A methionine, flanked by other nonpolar side chains and a border of acidic residues, lay at the centre of the binding site on the target, an ArnR1-like winged helix-turn-helix domain-containing protein from Nitrososphaeria.

Target sequence: MDKISTSEDDNGALHNVESFVLDKLLSYNALDDGSSISIGKLMDSVDPDMYPLFDQAIEDLVSQSLIHSSDGENFQISHKGINELENRRKEAIAL

Starting 86-residue minibinder: SNLYVEIPGLSEQRSMKIFMVIYYILRARVRRAVEGDPDVEVSVEDIVRATLRELGVDISEEDFRYLVEKMEEVRERLRREAEAAQ

A model of the two together, with the target as the first chain:
């Protein structure tokens, strides 16, 4: 009786890709004032099932000012993005 | 795209990752070139080579030339799309 519940919501898979991007950028300390991470490096460890949503996830994060990119290839997490990631972590499971 | 399915030495998943990374980079650079930075380099061969190197993928010279040829077609489509969006 196993159901795949991770994609009941159209935004569920997109949200997962977004959280991965935010987490990756933060883990590399890719903040607005310094380093950035290339799209190739971001995608290198992404679950292949999420490849079709990756472009949409990036656009959504940029439109919300959660991440920034001056060249469209290299990305940094904003302070707003860090706060959003922290909120998402709290909502998932308090540990 | 047919490139994922048609690269003989690679799995479908690896082909898709390579295509998506190259596609994303090409789109970003073409958009910048069309929108105001004519000095942006959009050399498909250089982008493909750099992407393969970054991802640690080794393919035959024949498959490399095929991939470059197909991505050049993609670049031209992206250029038309970016110009239409102006």
């Amino acid at each position: 009786m196993d159901k795949i519940s991770t994609s009941e919501d159209d935004n569920g898979a997109l949200h997962n890709v977004e959280s991965f991007v935010l987490d990756k950028l933060l883990s590399y300390n890719a903040l607005d004032d310094g380093s950035s991470i290339s799209i190739g490096k971001l995608m290198d460890s992404v679950d292949p099932d999420m490849y079709p949503l990756f472009d949409q996830a990036i656009e959504d994060l940029v439109s919300q000012s959660l991440i920034h990119s001056s060249d469209g290839e290299n990305f940094q997490i904003s302070h707003k993005g860090i706060n959003e990631l922290e909120n998402r972590r709290k909502e998932a499971i308090a540990l | 795209s047919n490139l994922y399915v048609e690269i003989p030495g690679l799995s479908e998943q690896r082909s898709m990752k390579i295509f998506m990374v190259i596609y994303y980079i090409l789109r970003a650079r073409v958009r910048r070139a069309v929108e105001g930075d004519p000095d942006v380099e959009v050399s498909v061969e250089d982008i493909v080579r750099a992407t393969l190197r970054e991802l640690g993928v080794d393919i035959s010279e024949e498959d490399f030339r095929y991939l470059v040829e197909k991505m050049e077609e993609v670049r031209e489509r992206l250029r038309r799309e970016a110009e239409a969006a102006q």

All structures, and every effect of a mutation on binding, were computed rather than measured. The binder's first helix ran across that methionine, M43, and its second helix reached target S38 and G40. Each trial mutated the best design so far, termed the baseline, and was compared with it.

In trial 1, the I25T/R29I variant was predicted to bind far more loosely than the baseline. On the binder's first helix, I25 had rested against target I39 and E73, while R29 formed a salt bridge with E73. The variant could not be placed reliably, but removing a positive charge beside that acid was a plausible cause.

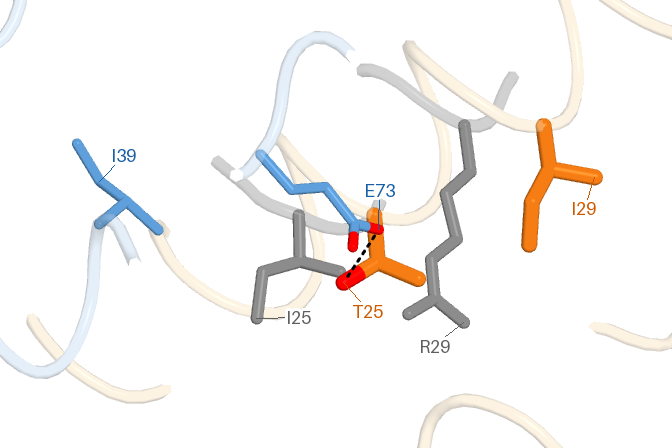
I25T and R29I with target I39 and E73, with old side chains in gray, new ones in orange and target residues in blue. In every panel, a dashed line is a polar contact in that particular model; only those that persist from model to model count as bonds in the text.

For the R32H/E54Q variant in trial 2, predicted binding deteriorated sharply. Binder R32 had hydrogen-bonded to the backbone of target D71 and paired with E73, while E54, on the binder's second helix, hydrogen-bonded to target S38. No dependable complex emerged, although histidine, shorter and mostly uncharged, seemed unlikely to replace the arginine's contacts.

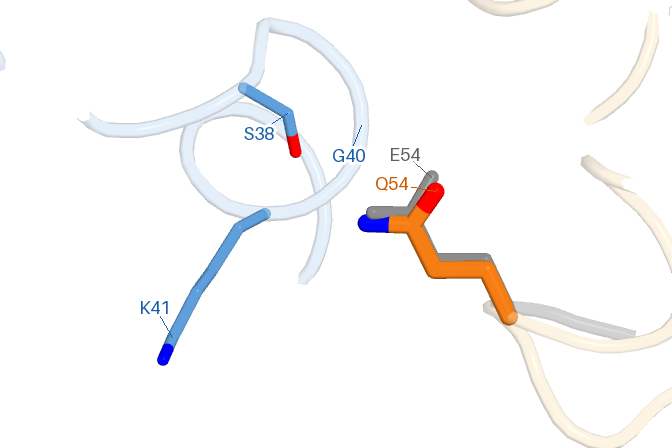
E54Q, overlaid on the baseline pose, with target S38, G40 and K41.

In trial 3, K17Q with R27K was predicted to hinder binding. Binder K17 had formed a salt bridge with target D44 and lain against Y51. Glutamine gave up both, hydrogen-bonding to the target backbone at M43 and D44. Because binder K27 preserved the salt bridge to target D55, position 17 was the more visible suspect, though neither mutation was isolated.

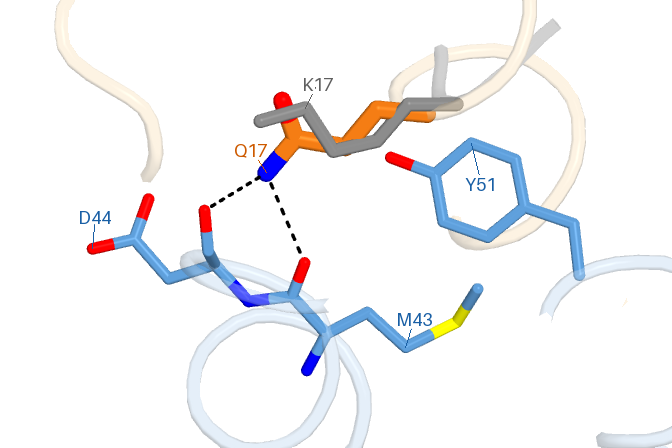
K17Q with target M43, D44 and Y51.

In silico, K17E with R27K lowered affinity in trial 4. Binder E17 hydrogen-bonded to the backbone of target S45 but put a negative charge beside D44, lysine's former partner. Binder R14 took up a salt bridge with D44, and K27 again held target D55, apparently without making up the loss.

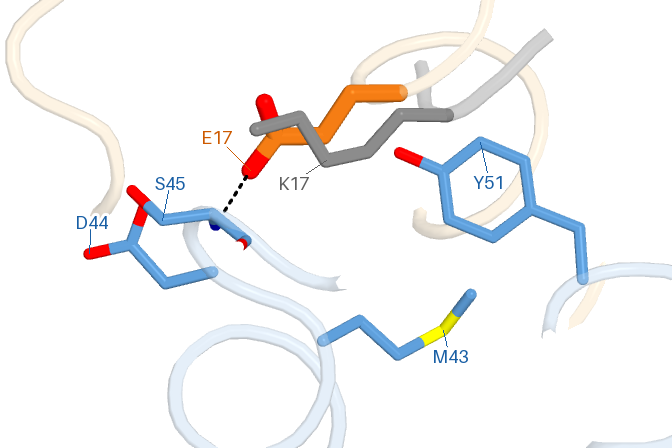
K17E with target M43, D44, S45 and Y51.

Trial 5, K17E with Y24L, gave a binder predicted to be much weaker than the baseline. Besides repeating the charge reversal, it shortened a central first-helix side chain that had spanned target I39, D55, I58 and F75. Leucine may have lacked the reach for this patch, but the modelled complex was too uncertain to confirm it.

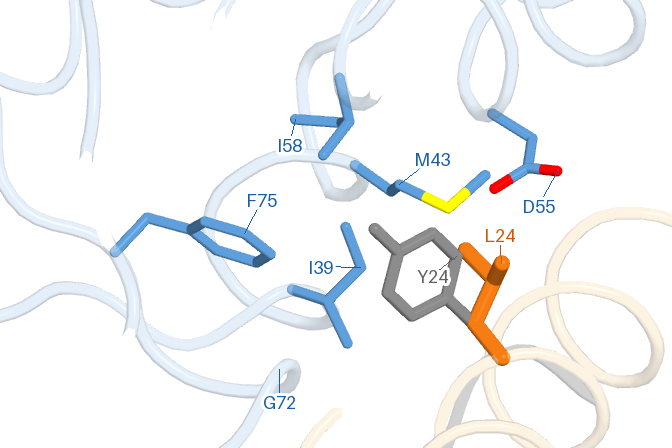
Y24L, overlaid on the baseline pose, with target I39, M43, D55, I58, G72 and F75.

For V21T/E54R in trial 6, computed binding fell steeply. Binder V21 had sat against target G40 and M43, and threonine introduced a hydroxyl at this nonpolar contact. Arginine at binder position 54 replaced the carboxylate that had hydrogen-bonded to target S38. Either could have contributed, and no clear binding mode remained.

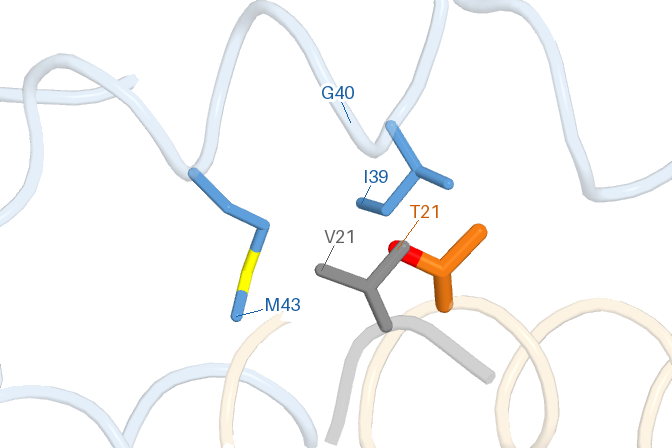
V21T with target I39, G40 and M43.

In trial 7, K17E with A28T was predicted to be roughly neutral for binding, and the baseline was kept. Binder E17 again lay near the like charge of target D44, but this time touched Y51. Binder T28 extended alanine's contact with target G72 to E73, while binder R32 lost its salt bridge to E73. These contacts did not explain why the less favorable charge pairing was tolerated.

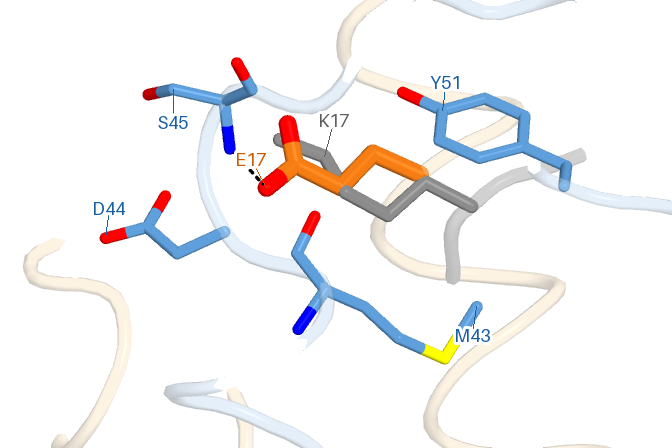
K17E beside target M43, D44, S45 and Y51.

Modelling of M20W with R32Q in trial 8 indicated much lower affinity. Binder M20 had leaned on target M43, where a rigid indole may have been too bulky, and glutamine removed the charge that binder R32 had offered target E73. The new contacts could not be assigned with confidence.

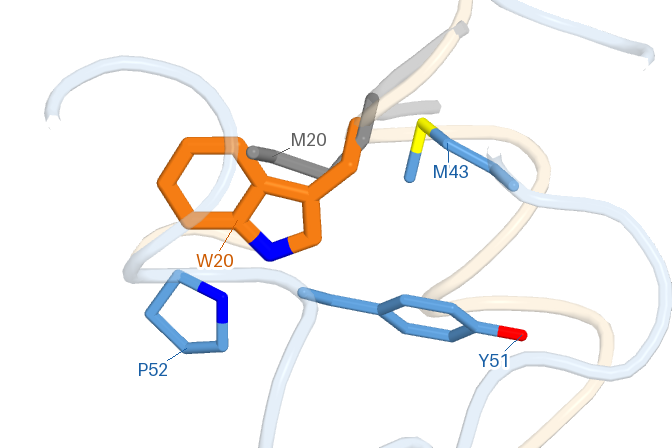
M20W with target M43, Y51 and P52.

The Y24L/R27Y variant of trial 9 was expected to bind far less tightly than the baseline. Leucine again replaced the ring lying over target I39 and I58, and tyrosine could not supply the salt bridge from binder R27 to target D55. The variant's position was unresolved. Both variants containing Y24L had now fared poorly, though each also altered a charged contact.

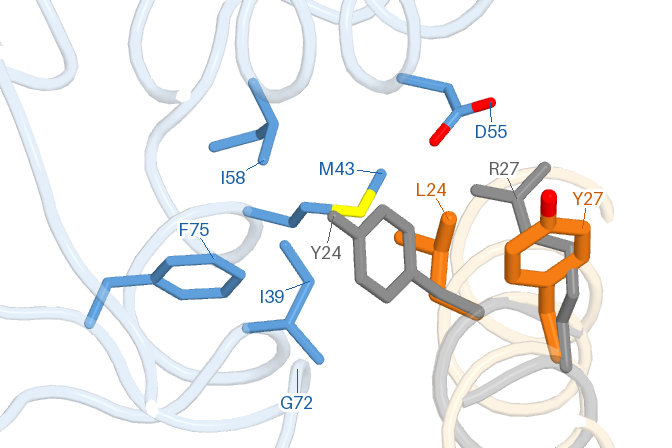
Y24L and R27Y, overlaid on the baseline pose, with target I39, M43, D55, I58, G72 and F75.

With I25H and E54N in trial 10, predicted binding worsened greatly. Binder H25 kept contact with target E73 but not I39, and binder N54 found no lasting partner in place of target S38 and G40. The binder shifted, its Y24 gaining a hydrogen bond to target D55 while its V21 left target G40 and M43. This suggested that one or both original residues had helped seat the helix.

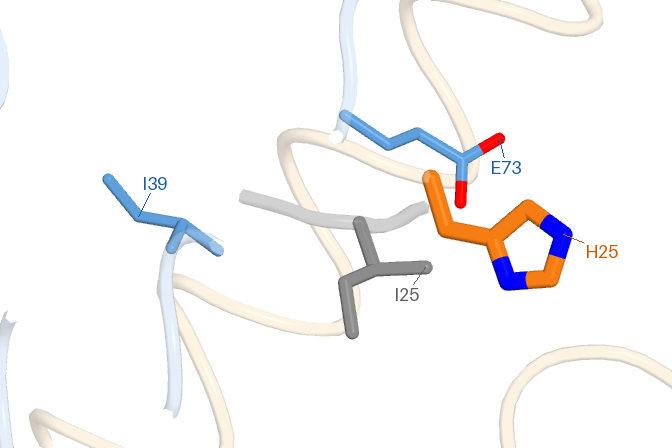
I25H with target I39 and E73.

In trial 11, M20E with R27I was computed to hinder binding severely. The mutations put a carboxylate where methionine had touched target M43 and removed the salt-bridge partner of target D55. No trustworthy arrangement was found, but both made the binder more negative opposite an acidic surface, a probable disadvantage.

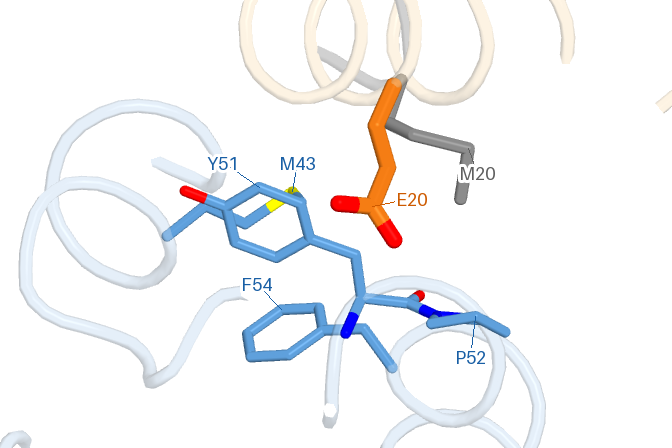
M20E, overlaid on the baseline pose, with target M43, Y51, P52 and F54.

In silico, A28L with L55K greatly reduced affinity in trial 12. Binder A28 had fitted against target G72, where leucine may have lacked room. L55, on the binder's second helix, had only grazed target G40 and D44, and without a reliable complex the effect of lysine there was unclear.

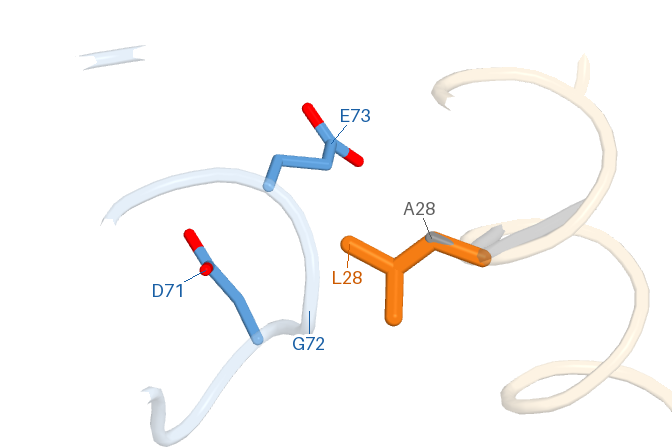
A28L, overlaid on the baseline pose, with target D71, G72 and E73.

Trial 13 combined Q13R and A28D, giving a predicted interaction far looser than the baseline's. Binder Q13 had contacted target P48 at one end of the site. At the other, aspartate would have approached target D71 and E73, making repulsion a reasonable inference, although the variant had no well-defined placement.

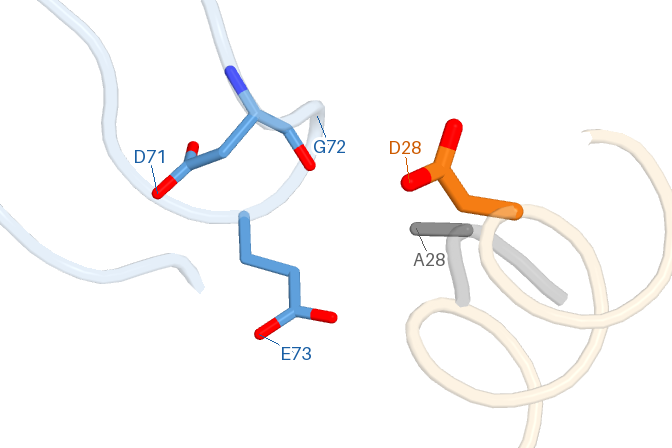
A28D with target D71, G72 and E73.

For K17I/A28L in trial 14, modelled binding deteriorated markedly. Isoleucine could not keep lysine's salt bridge to target D44, and leucine again added bulk opposite target G72. The binding geometry was uncertain, but since trial 7 had tolerated losing that salt bridge, crowding at binder position 28 seemed the likelier cause.

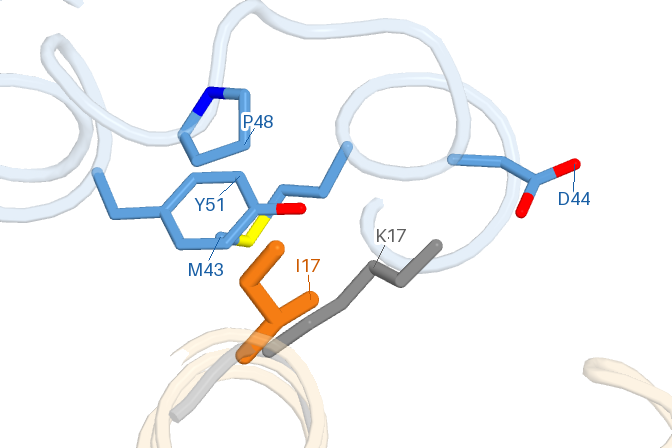
K17I, overlaid on the baseline pose, with target M43, D44, P48 and Y51.

In trial 15, M20L with I25R was predicted to help binding. Binder L20 retained target M43 and added Y51, while binder R25 kept isoleucine's contacts with target I39 and E73 and brought positive charge to that acidic edge. Binder Y24 gained contact with target F54 and a hydrogen bond to D55, and binder M16 reached target P52. Binder K17 lost its backbone hydrogen bond to target D44, and R32 its packing against target D71. Broader nonpolar contact and better charge matching may both have contributed, and the pair was carried forward as the new baseline.

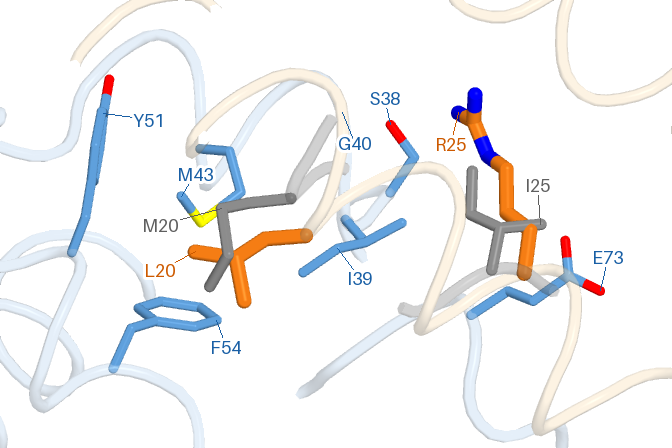
I25R and M20L with target S38, I39, G40, M43, Y51, F54 and E73.

Added to this baseline in trial 16, Y24M and R27K raised the computed affinity, and both were kept. Binder M24 gave up tyrosine's contact with target F75 and hydrogen bond to D55, yet still lay against I39, F54, D55 and I58. Its flexible, unbranched chain may have fitted where leucine's did not. Binder K27 maintained the baseline's salt bridges to target D55 and E59. Elsewhere, binder R25 left target I39 and formed a salt bridge with E73, and binder R31 paired with target E59, although the contacts of binder M16 with target P52 and binder A28 with target E73 lapsed. The gain could not be assigned to either mutation alone.

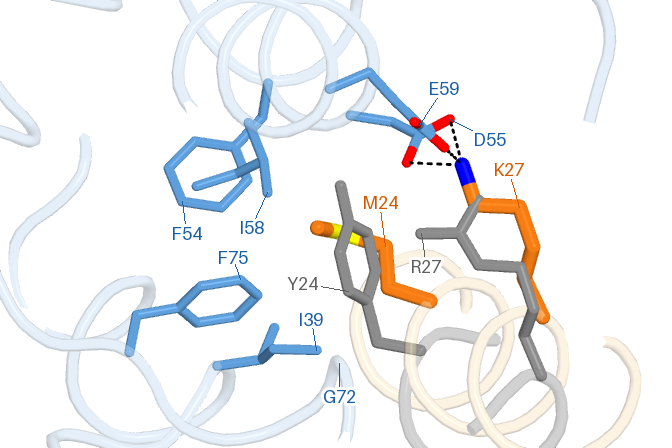
Y24M and R27K with target I39, F54, D55, I58, E59, G72 and F75.

The best design overall carried M20L, Y24M, I25R and R27K. Its interface was modelled with confidence, and it was predicted to bind far better than the starting design.

Final sequence: SNLYVEIPGLSEQRSMKIFLVIYMRLKARVRRAVEGDPDVEVSVEDIVRATLRELGVDISEEDFRYLVEKMEEVRERLRREAEAAQ

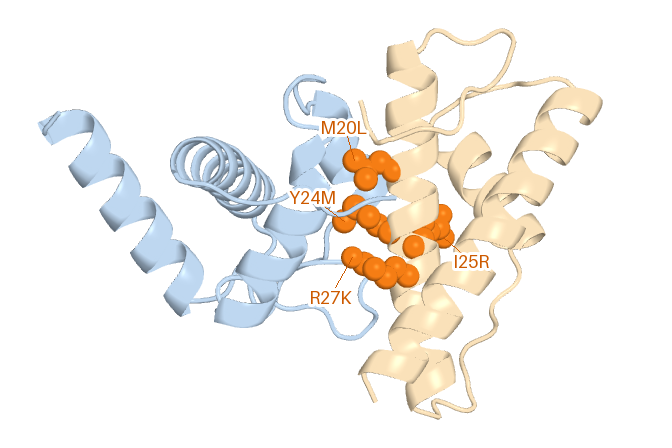
The final complex, with the target in pale blue, the binder in pale orange and the side chains that differ from the start as orange spheres.

Overall, the predictions favored a helix with a nonpolar centre and positively charged flanks. Medium-sized hydrophobic residues at binder positions 20, 21 and 24, here leucine, valine and methionine, covered target I39, M43, Y51, F54 and I58. Around them, lysine or arginine met the target's acids: position 17 faced D44, position 27 faced D55 and E59, position 31 faced E59, and positions 25, 29 and 32 faced E73. The favored designs also kept a small residue at position 28 against target G72 and glutamate at position 54 for target S38. Changes to avoid, inferred only from paired mutations, included tryptophan or glutamate at binder position 20, leucine at 24, leucine or aspartate at 28, replacement of E54, and loss of positive charge at 27, 29 or 32.